Mutating a nanobody against a TPM domain-containing protein

A tryptophan sits in a loop of the target, a TPM domain-containing protein from Alcaligenaceae, at a site that also includes two helical stretches and a short strand. The binder is a 123-residue nanobody. All structures and effects here come from comparing computed models, not from measurement.

Target sequence: MAGNKLINSLGITQLSGVLIKRKYFNDRAVAELESYIRESETKHKAELVVAIETLPPSGQTLSQERALEVFGRLRVWDTPLNSGVLLYINLSVRTIEIIADRGIEVSNASWQSVCSGISTHFAQKQYMIGLKKGIEEITELLAENHMEDIENPEENRLSNKPHFL

Starting nanobody: QVQLVESGGGLVQAGGSLRLSCAASGFNFSLAILGWYRQAPGKEREFVAAIVWSSGSTYYADSVKGRFTISRDNAKNTVYLQMNSLKPEDTAVYYCAVKYRPPGNPSTLYEYWGQGTQVTVSS

Here is the predicted structure of the unmutated complex.
């Protein structure tokens, strides 16, 4: 039980993510989010994967360690141009991580700004608004980077659907 | 500094087996994905197998599924590729590579490649 006060974003660590998903991520909201991700990928050559986890990480797993495990599990590394980007969100502990493969030339400061923006909306329970704006900002960053020499294969290797874990 | 040292390559008859090793250091293993890639003469480098160090989860190219096994030894900081039922088309230079988060945990992963080890499968 150590650490619950340190996390203290909602006061109900283990159940809060499940309740947030139930209230804010019903089938309609998920379908809307999927459409938003699909439209985003028409505007850049990267592969964007959104993963949303409802339960806290097991044991003492750090958020960045869990995000990398999800990056591996969803095969975000498996692109011919190293152009995978993961937006990882844990609803119960309210962590937001972005992991970008080496073919993505976006500054860490820009990624941090995106994560901060999403976090601000989540603090106001504006989960879908925050995600949509975050995806828009990611899309702008990806469209602006120099990836003309890095072409996606004729088929998208990664799913356009948000992944609930 | 990152170091990846491959060993175990050589000449082997078709149908035979080899075990490659990659001794690794210089990064936080809990924030790393290690893998094997290969490049035959005149061809593009291709993915063979990968392992997420922290979880032990493994992934394989379709061409090697069922024949190759990637594994790790936490105590020796070593990744292995057990290659069974080798075919002449498996002939290539095999590279160990890592994608990892450097200190400071930036969003963009770094990548490092070993020097490679030759595997030659005779018919």
């Amino acid at each position: 039980m150590a650490g619950n006060k340190l996390i203290n974003s909602l006061g109900i660590t283990q159940l809060s993510g499940v309740l947030i998903k139930r209230k804010y991520f019903n089938d309609r909201a998920v379908a809307e989010l999927e459409s938003y991700i699909r439209e985003s990928e028409t505007k850049h050559k990267a592969e964007l994967v959104v993963a949303i986890e409802t339960l806290p990480p097991s044991g003492q797993t750090l958020s960045q360690e869990r995000a990398l495990e999800v990056f591996g599990r969803l095969r975000v590394w498996d692109t011919p141009l190293n152009s995978g980007v993961l937006l990882y969100i844990n609803l119960s502990v309210r962590t937001i991580e972005i992991i970008a493969d080496r073919g993505i030339e976006v500054s860490n400061a820009s990624w941090q700004s995106v994560c901060s923006g999403i976090s601000t909306h989540f603090a106001q329970k504006q989960y879908m608004i925050g995600l949509k704006k975050g995806i828009e900002e990611i899309t702008e960053l990806l469209a602006e980077n120099h990836m003309e020499d890095i072409e996606n294969p004729e088929e998208n290797r990664l799913s356009n659907k948000p992944h609930f874990l | 500094q990152v170091q990846l040292v491959e060993s175990g390559g050589g000449l082997v008859q078709a149908g035979g087996s080899l075990r490659l090793s990659c001794a690794a250091s210089g990064f936080n293993f809990s924030l790393a994905i290690l893998g094997w890639y290969r490049q035959a003469p005149g061809k593009e480098r291709e993915f063979v197998a990968a392992i997420v160090w922290s979880s032990g989860s493994t992934y394989y190219a379709d061409s090697v599924k069922g024949r190759f096994t990637i594994s790790r030894d936490n105590a020796k900081n070593t990744v292995y590729l057990q290659m069974n039922s080798l075919k002449p088309e498996d002939t290539a230079v095999y590279y160990c590579a890592v994608k990892y988060r450097p200190p400071g945990n930036p969003s963009t992963l770094y990548e490092y490649w070993g020097q490679g080890t030759q595997v030659t499968v005779s018919s």

Numbering is sequential along each chain, not by an antibody scheme. Initially, the binder's CDR1 and CDR2 lie along the target helix spanning Q64 to R73, CDR3 pairs with the strand at target A100, and binder F47, Y59 and K99 touch the loop tryptophan, W77. Each step mutates the baseline, the best design so far.

1. Y100->E replaces a CDR3 tyrosine that has no steady contact with the target. Predicted affinity is lower than for the baseline, which stands. The glutamate makes no steady contact either, so the interface offers no explanation; the ring may help support the loop.

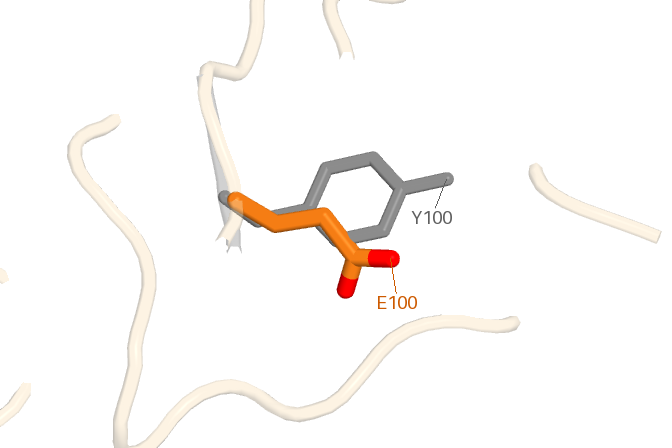
Y100->E, with no target residue near enough to draw; close-ups show the old side chain in gray, the new in orange and target residues in blue. The close-ups each come from a single predicted structure, whose polar contacts are dashed; only those that persist from model to model count as bonds in the text.

2. Y59->F in CDR2 comes with K99->S and T108->N in CDR3. Y59 rests on target G72, R73 and W77 and hydrogen-bonds to the R73 backbone. K99 touches target W77, hydrogen-bonds to N82 and forms a salt bridge with D101, while T108 only grazes the target. Modeling suggests that the binder loses much of its affinity, and the set is dropped. The variant cannot be placed reliably. Losing the hydroxyl and the positive charge could both matter, but the effects cannot be separated.

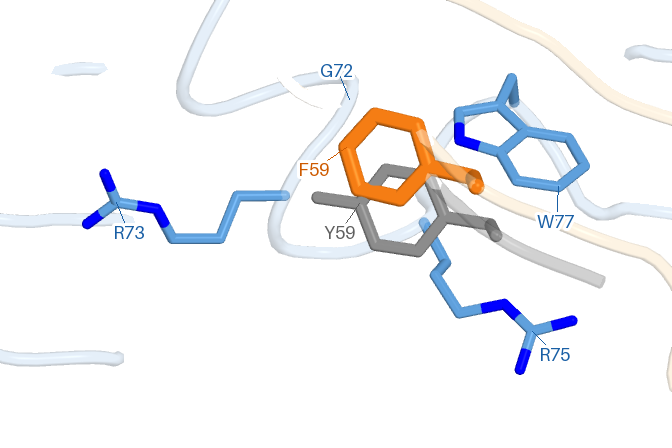
Y59->F beside target G72, R73, R75 and W77.

3. S54->Y enlarges a CDR2 residue with no steady target contact. Binding is expected to stay level, and the serine remains. The tyrosine lies against target T61, E65 and E69 and hydrogen-bonds to the E65 backbone, while binder N105 leaves target Q64. The added surface apparently brings no net benefit.

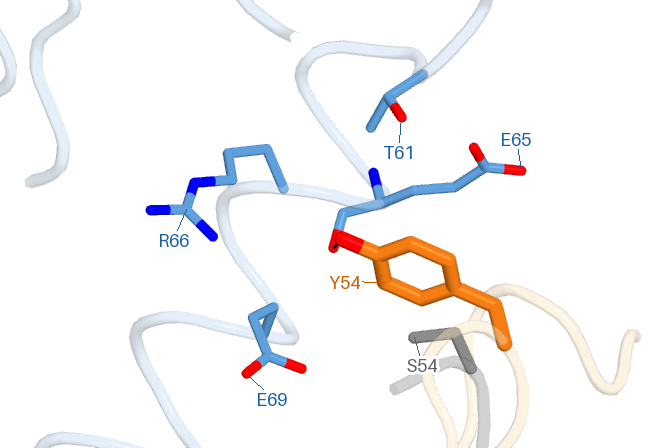
S54->Y beside target T61, E65, R66 and E69.

4. A32->S adds a hydroxyl to a CDR1 residue that just brushes target L68. The variant's predicted affinity is similar, and the baseline is unchanged. Serine brushes L68 in the same way, and its hydroxyl seems to find no partner on the target.

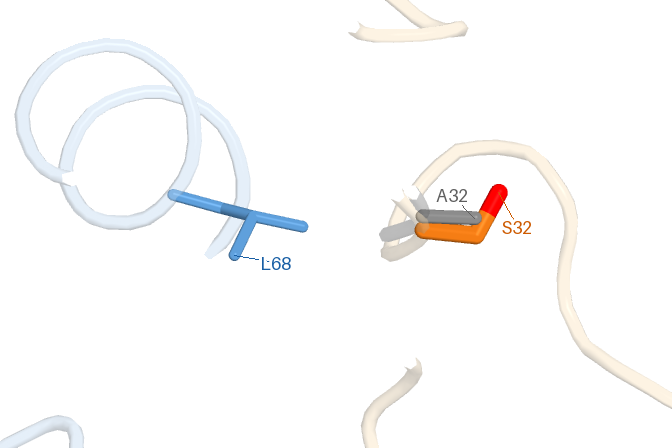
A32->S beside target L68.

5. I33->L moves the branch point of a CDR1 side chain that rests on target L68 and F71. In the models the binder gains affinity, and this becomes the baseline. Leucine contacts target W77 instead, and binder N105 leaves target Q64. Since the two side chains are alike in size and hydrophobicity, shape is the likely cause.

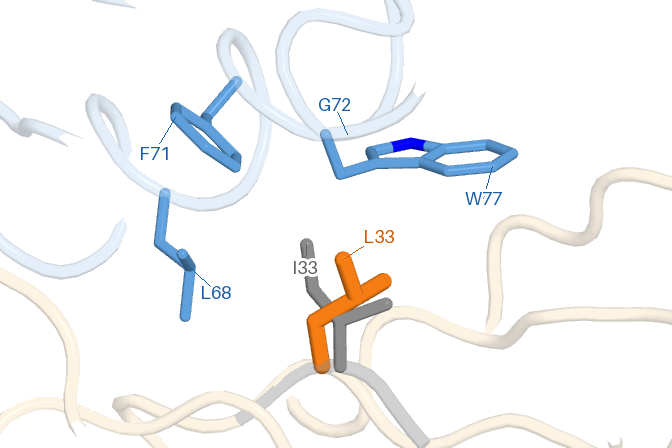
I33->L among target L68, F71, G72 and W77.

6. S107->Y alters a CDR3 serine that touches target I98 and W111, hydrogen-bonds to the I98 backbone, and uses its own backbone to bond with A100 and N108. Binding is expected to hold steady, so the mutation is set aside. Tyrosine keeps the A100 pairing and covers target I98, N108, W111 and Q112. That broader contact may be offset by the loss of two hydrogen bonds, of binder R101's salt bridge to target E97, and of binder P106's contact with target N108.

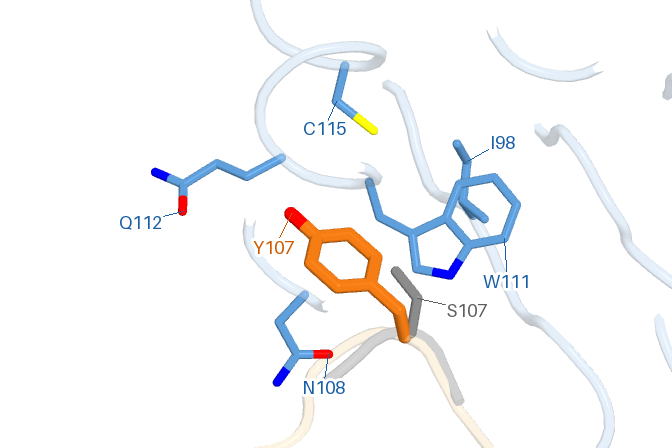
S107->Y among target I98, N108, W111, Q112 and C115.

7. S57->Y, S107->Y and T108->K are combined. S57 in CDR2 hydrogen-bonds to target E69, S107 sits against target I98 and W111, and T108 skims the target from A100 to V106. Modeled affinity is similar, and the baseline stays. Y57 leans on target R73, and Y107 settles much as before, adding a hydrogen bond to Q112. K108 bonds to the backbone of target R102 and I104 and forms a salt bridge with E105. The binder's S55–E69 and R101–E97 links to the target disappear, so gains and losses may cancel.

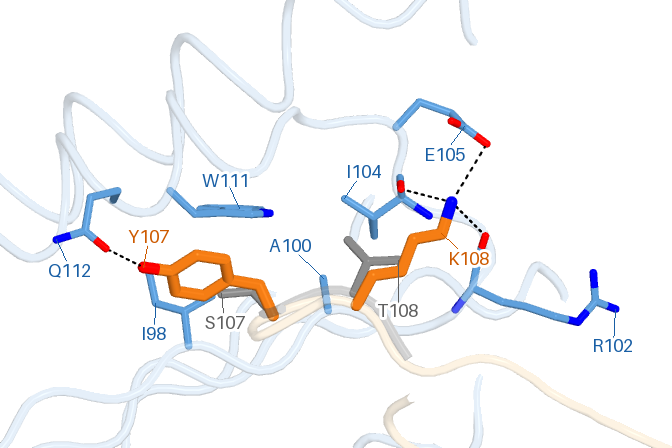
S107->Y and T108->K near target I98, A100, R102, I104, E105, W111 and Q112.

8. T108->K is now made alone, replacing the lightly touching threonine. Modeling points to a large loss of affinity, and the threonine stays. Lysine still pairs with target E105 and touches R102, but lacks its step 7 bonds to the target backbone; binder L31 also leaves target E65, and P106 leaves target N108. Whether lysine fits here seems to depend on the accompanying mutations, and the salt bridge alone appears insufficient.

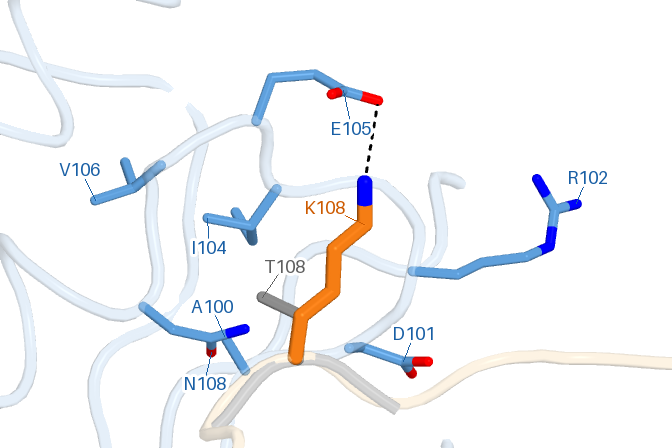
T108->K near target A100, D101, R102, I104, E105, V106 and N108.

9. V52->R puts a long, positive side chain in place of a CDR2 valine resting on target E69. Binding is expected to fall sharply, and the mutation is discarded. No dependable binding arrangement emerges. Arginine might seem a natural partner for glutamate, but it may be too large for this space.

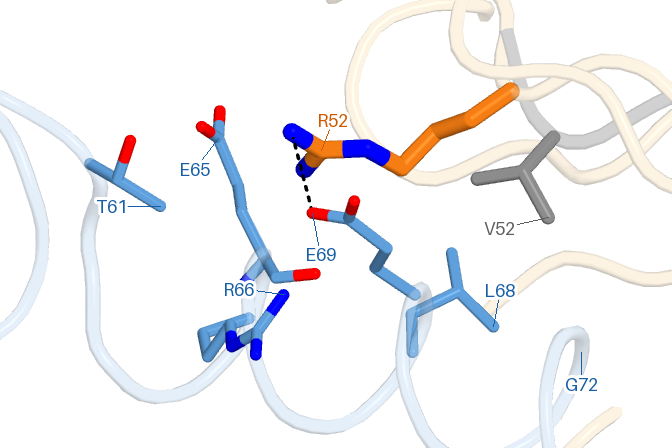
V52->R near target T61, E65, R66, L68, E69 and G72.

10. S30->G removes a CDR1 side chain that touches and hydrogen-bonds to target E65. Predicted affinity is far lower, so serine is retained. Glycine hardly reaches E65. The lost contact, perhaps together with a more flexible loop, probably accounts for the drop.

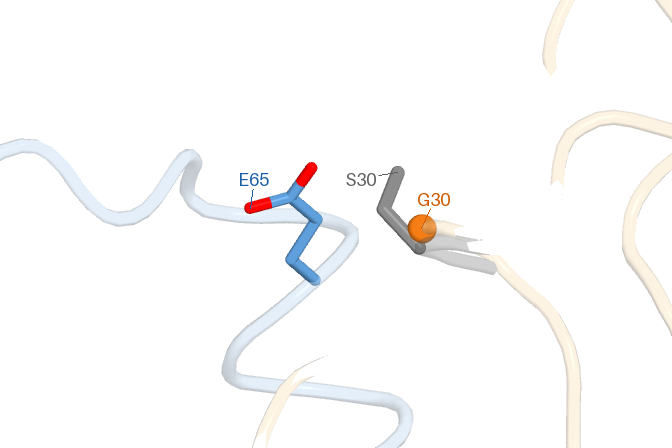
S30->G beside target E65.

11. S30->H, S57->Y and P102->G change all three CDRs. The serines hydrogen-bond to target E65 and E69 respectively, and P102 has no steady contact. The binder retains its affinity in the models, and the baseline stands. H30 touches E65 without a hydrogen bond, Y57 meets target R73, and G102 remains free of contacts. Binder S54 takes over from S55 in bonding to E69. Read with step 10, this hints that position 30 needs a side chain against E65 more than the bond itself, though the other mutations could be compensating.

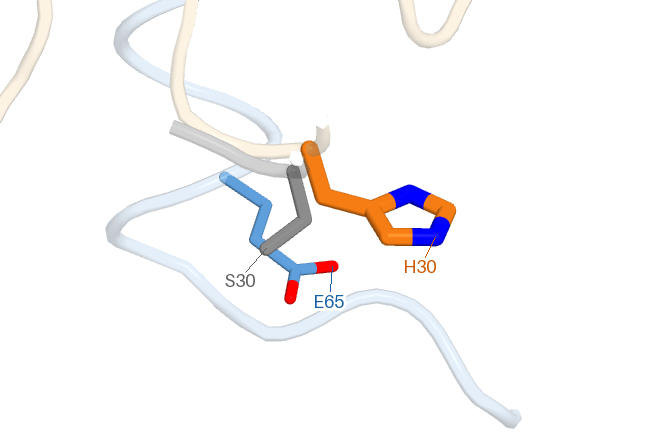
S30->H beside target E65.

12. S107->G strips away the side chain lying against target I98 and W111. Binding is expected to decrease, and the mutation is not kept. Glycine pairs with the backbone of both I98 and A100 but no longer covers W111. Binder P106 shifts toward target Q112 and C115, and K99 leaves target W77. Backbone pairing apparently cannot replace side-chain contact here.

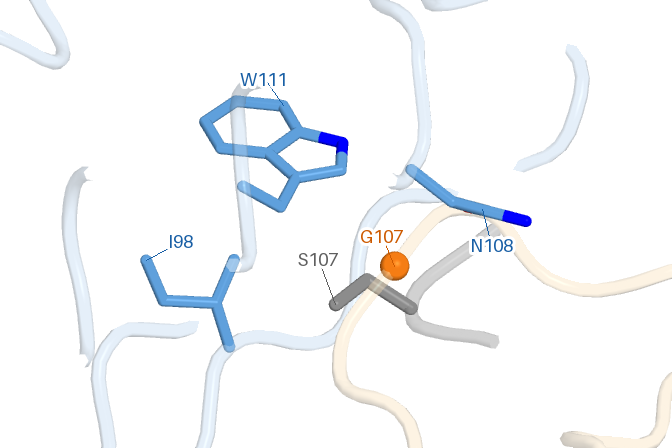
S107->G near target I98, N108 and W111.

13. S57->Y and S107->Y return with R101->L in CDR3. The old residues supply the hydrogen bond to target E69, the contacts with I98 and W111, and the salt bridge to E97, respectively. Predicted affinity is higher, and all three enter the baseline. Y57 rests on target R73, Y107 spreads over I98, N108, W111 and Q112, and L101 grazes Q64 and I99. The backbones of binder G104 and P106 gain hydrogen bonds to target N108 and Q64. Since R101 loses its salt bridge in steps 6 and 7, leucine may suit the Y107 loop better, but no variant isolates it.

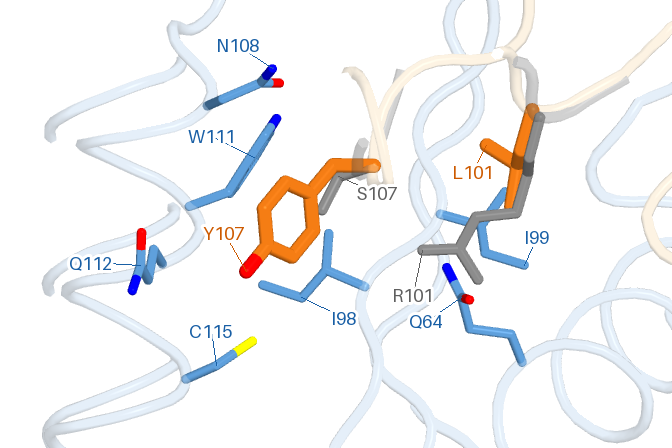
S107->Y and R101->L near target Q64, I98, I99, N108, W111, Q112 and C115.

14. N28->T in CDR1 joins Y107->G and E111->R in CDR3. N28 has no steady contact, Y107 covers the patch around target W111, and E111 forms a salt bridge with target R102. Modeling suggests a large loss of affinity, and the baseline is kept. T28 gains no steady contact, and G107 offers only backbone pairing. R111 hydrogen-bonds to target N82 but lies against R102, now a like charge. Both CDR3 mutations are plausible causes, in unknown proportion.

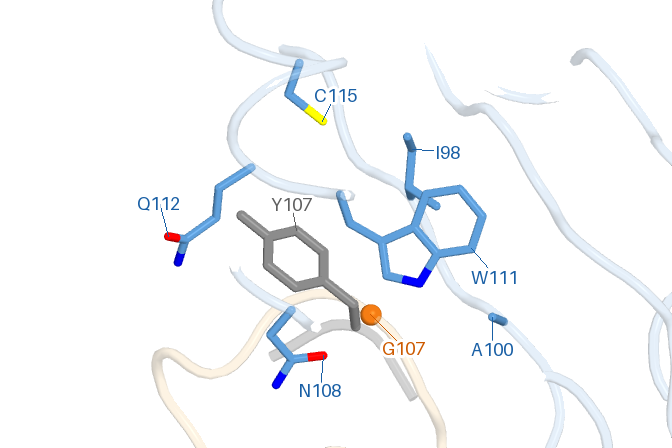
Y107->G near target I98, A100, N108, W111, Q112 and C115.

15. L33->H introduces a polar ring where leucine touches target W77. Binding is expected to increase, and histidine is carried forward. It rests on target L68 and hydrogen-bonds to that residue's backbone. Binder L31 moves from target E65 to L68, and Y57 reaches G72, while Y59 lets go of R73. Histidine may succeed by pairing a snug fit with a bond that neither aliphatic side chain can make.

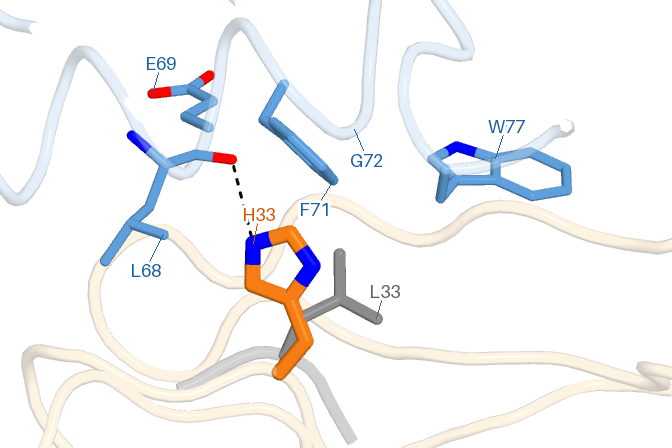
L33->H among target L68, E69, F71, G72 and W77.

16. Y57->F, Y59->R and Y107->A replace three tyrosines, which rest on target G72 and R73, on G72 and W77, and on the W111 patch, respectively. Predicted affinity is far lower, and the tyrosines stay. F57 keeps only R73, and R59 touches W77 but presses against the like-charged target R75. A107 keeps I98 and W111 but misses Q112. Repulsion and reduced contact may both contribute.

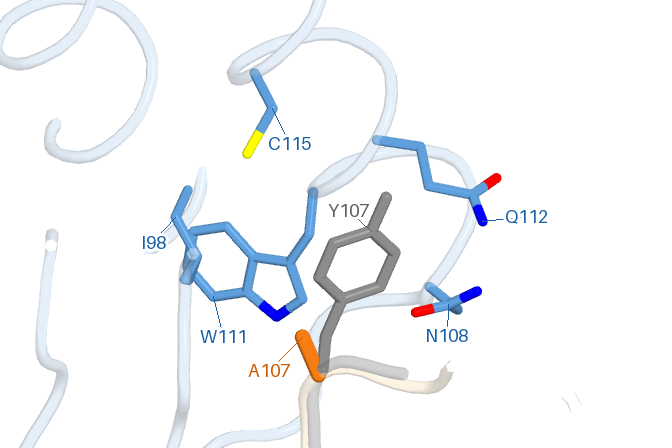
Y107->A near target I98, N108, W111, Q112 and C115.

17. N105->E adds a charge to a CDR3 residue in faint contact with target N108. The modeled binder retains its affinity, and the mutation is not adopted. Glutamate hydrogen-bonds to N108, but that bond may only repay the cost of shedding water.

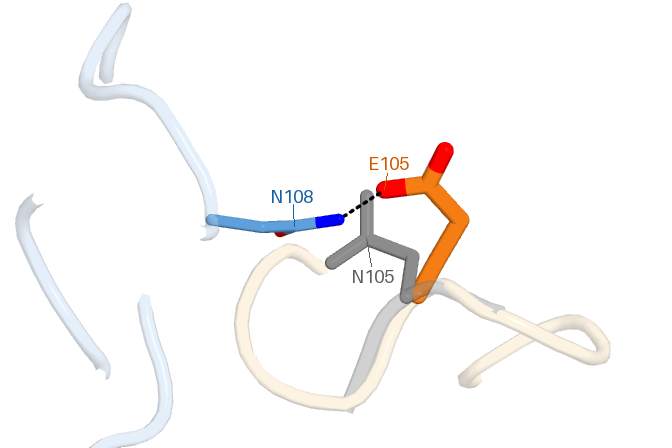
N105->E beside target N108.

The best design overall is that of step 15, carrying I33->H, S57->Y, R101->L and S107->Y. Its interface is modeled with confidence, and it is predicted to bind far better than the starting nanobody.

Final nanobody: QVQLVESGGGLVQAGGSLRLSCAASGFNFSLAHLGWYRQAPGKEREFVAAIVWSSGYTYYADSVKGRFTISRDNAKNTVYLQMNSLKPEDTAVYYCAVKYLPPGNPYTLYEYWGQGTQVTVSS

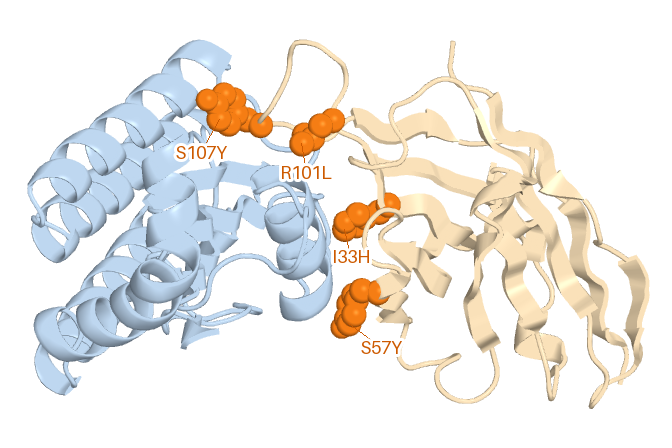
The final complex, with the target in pale blue, the binder in pale orange and the side chains that differ from the start as orange spheres.

Along the target's Q64–R73 helix, the predictions favor a side chain at binder position 30 that reaches E65, a histidine at 33 that bonds to the L68 backbone, and a compact valine at 52 against E69. Toward target G72, R73 and W77, they favor tyrosines at 57 and 59, although these are changed only alongside other mutations.

In CDR3, the preferred models pair the backbone of binder residues 107 and 109 with target A100, and keep binder K99 opposite target D101 and binder E111 opposite target R102. Tyrosine at 107, covering target I98 and W111, is favored in combination with binder Y57 and L101.

The predictions argue against glycine at 30 or 107, arginine at 52, glutamate at 100 and lysine alone at 108. More tentatively, they discourage positive charges at 59 and 111, which face target arginines. Added contacts at 54 and 105 bring no predicted gain.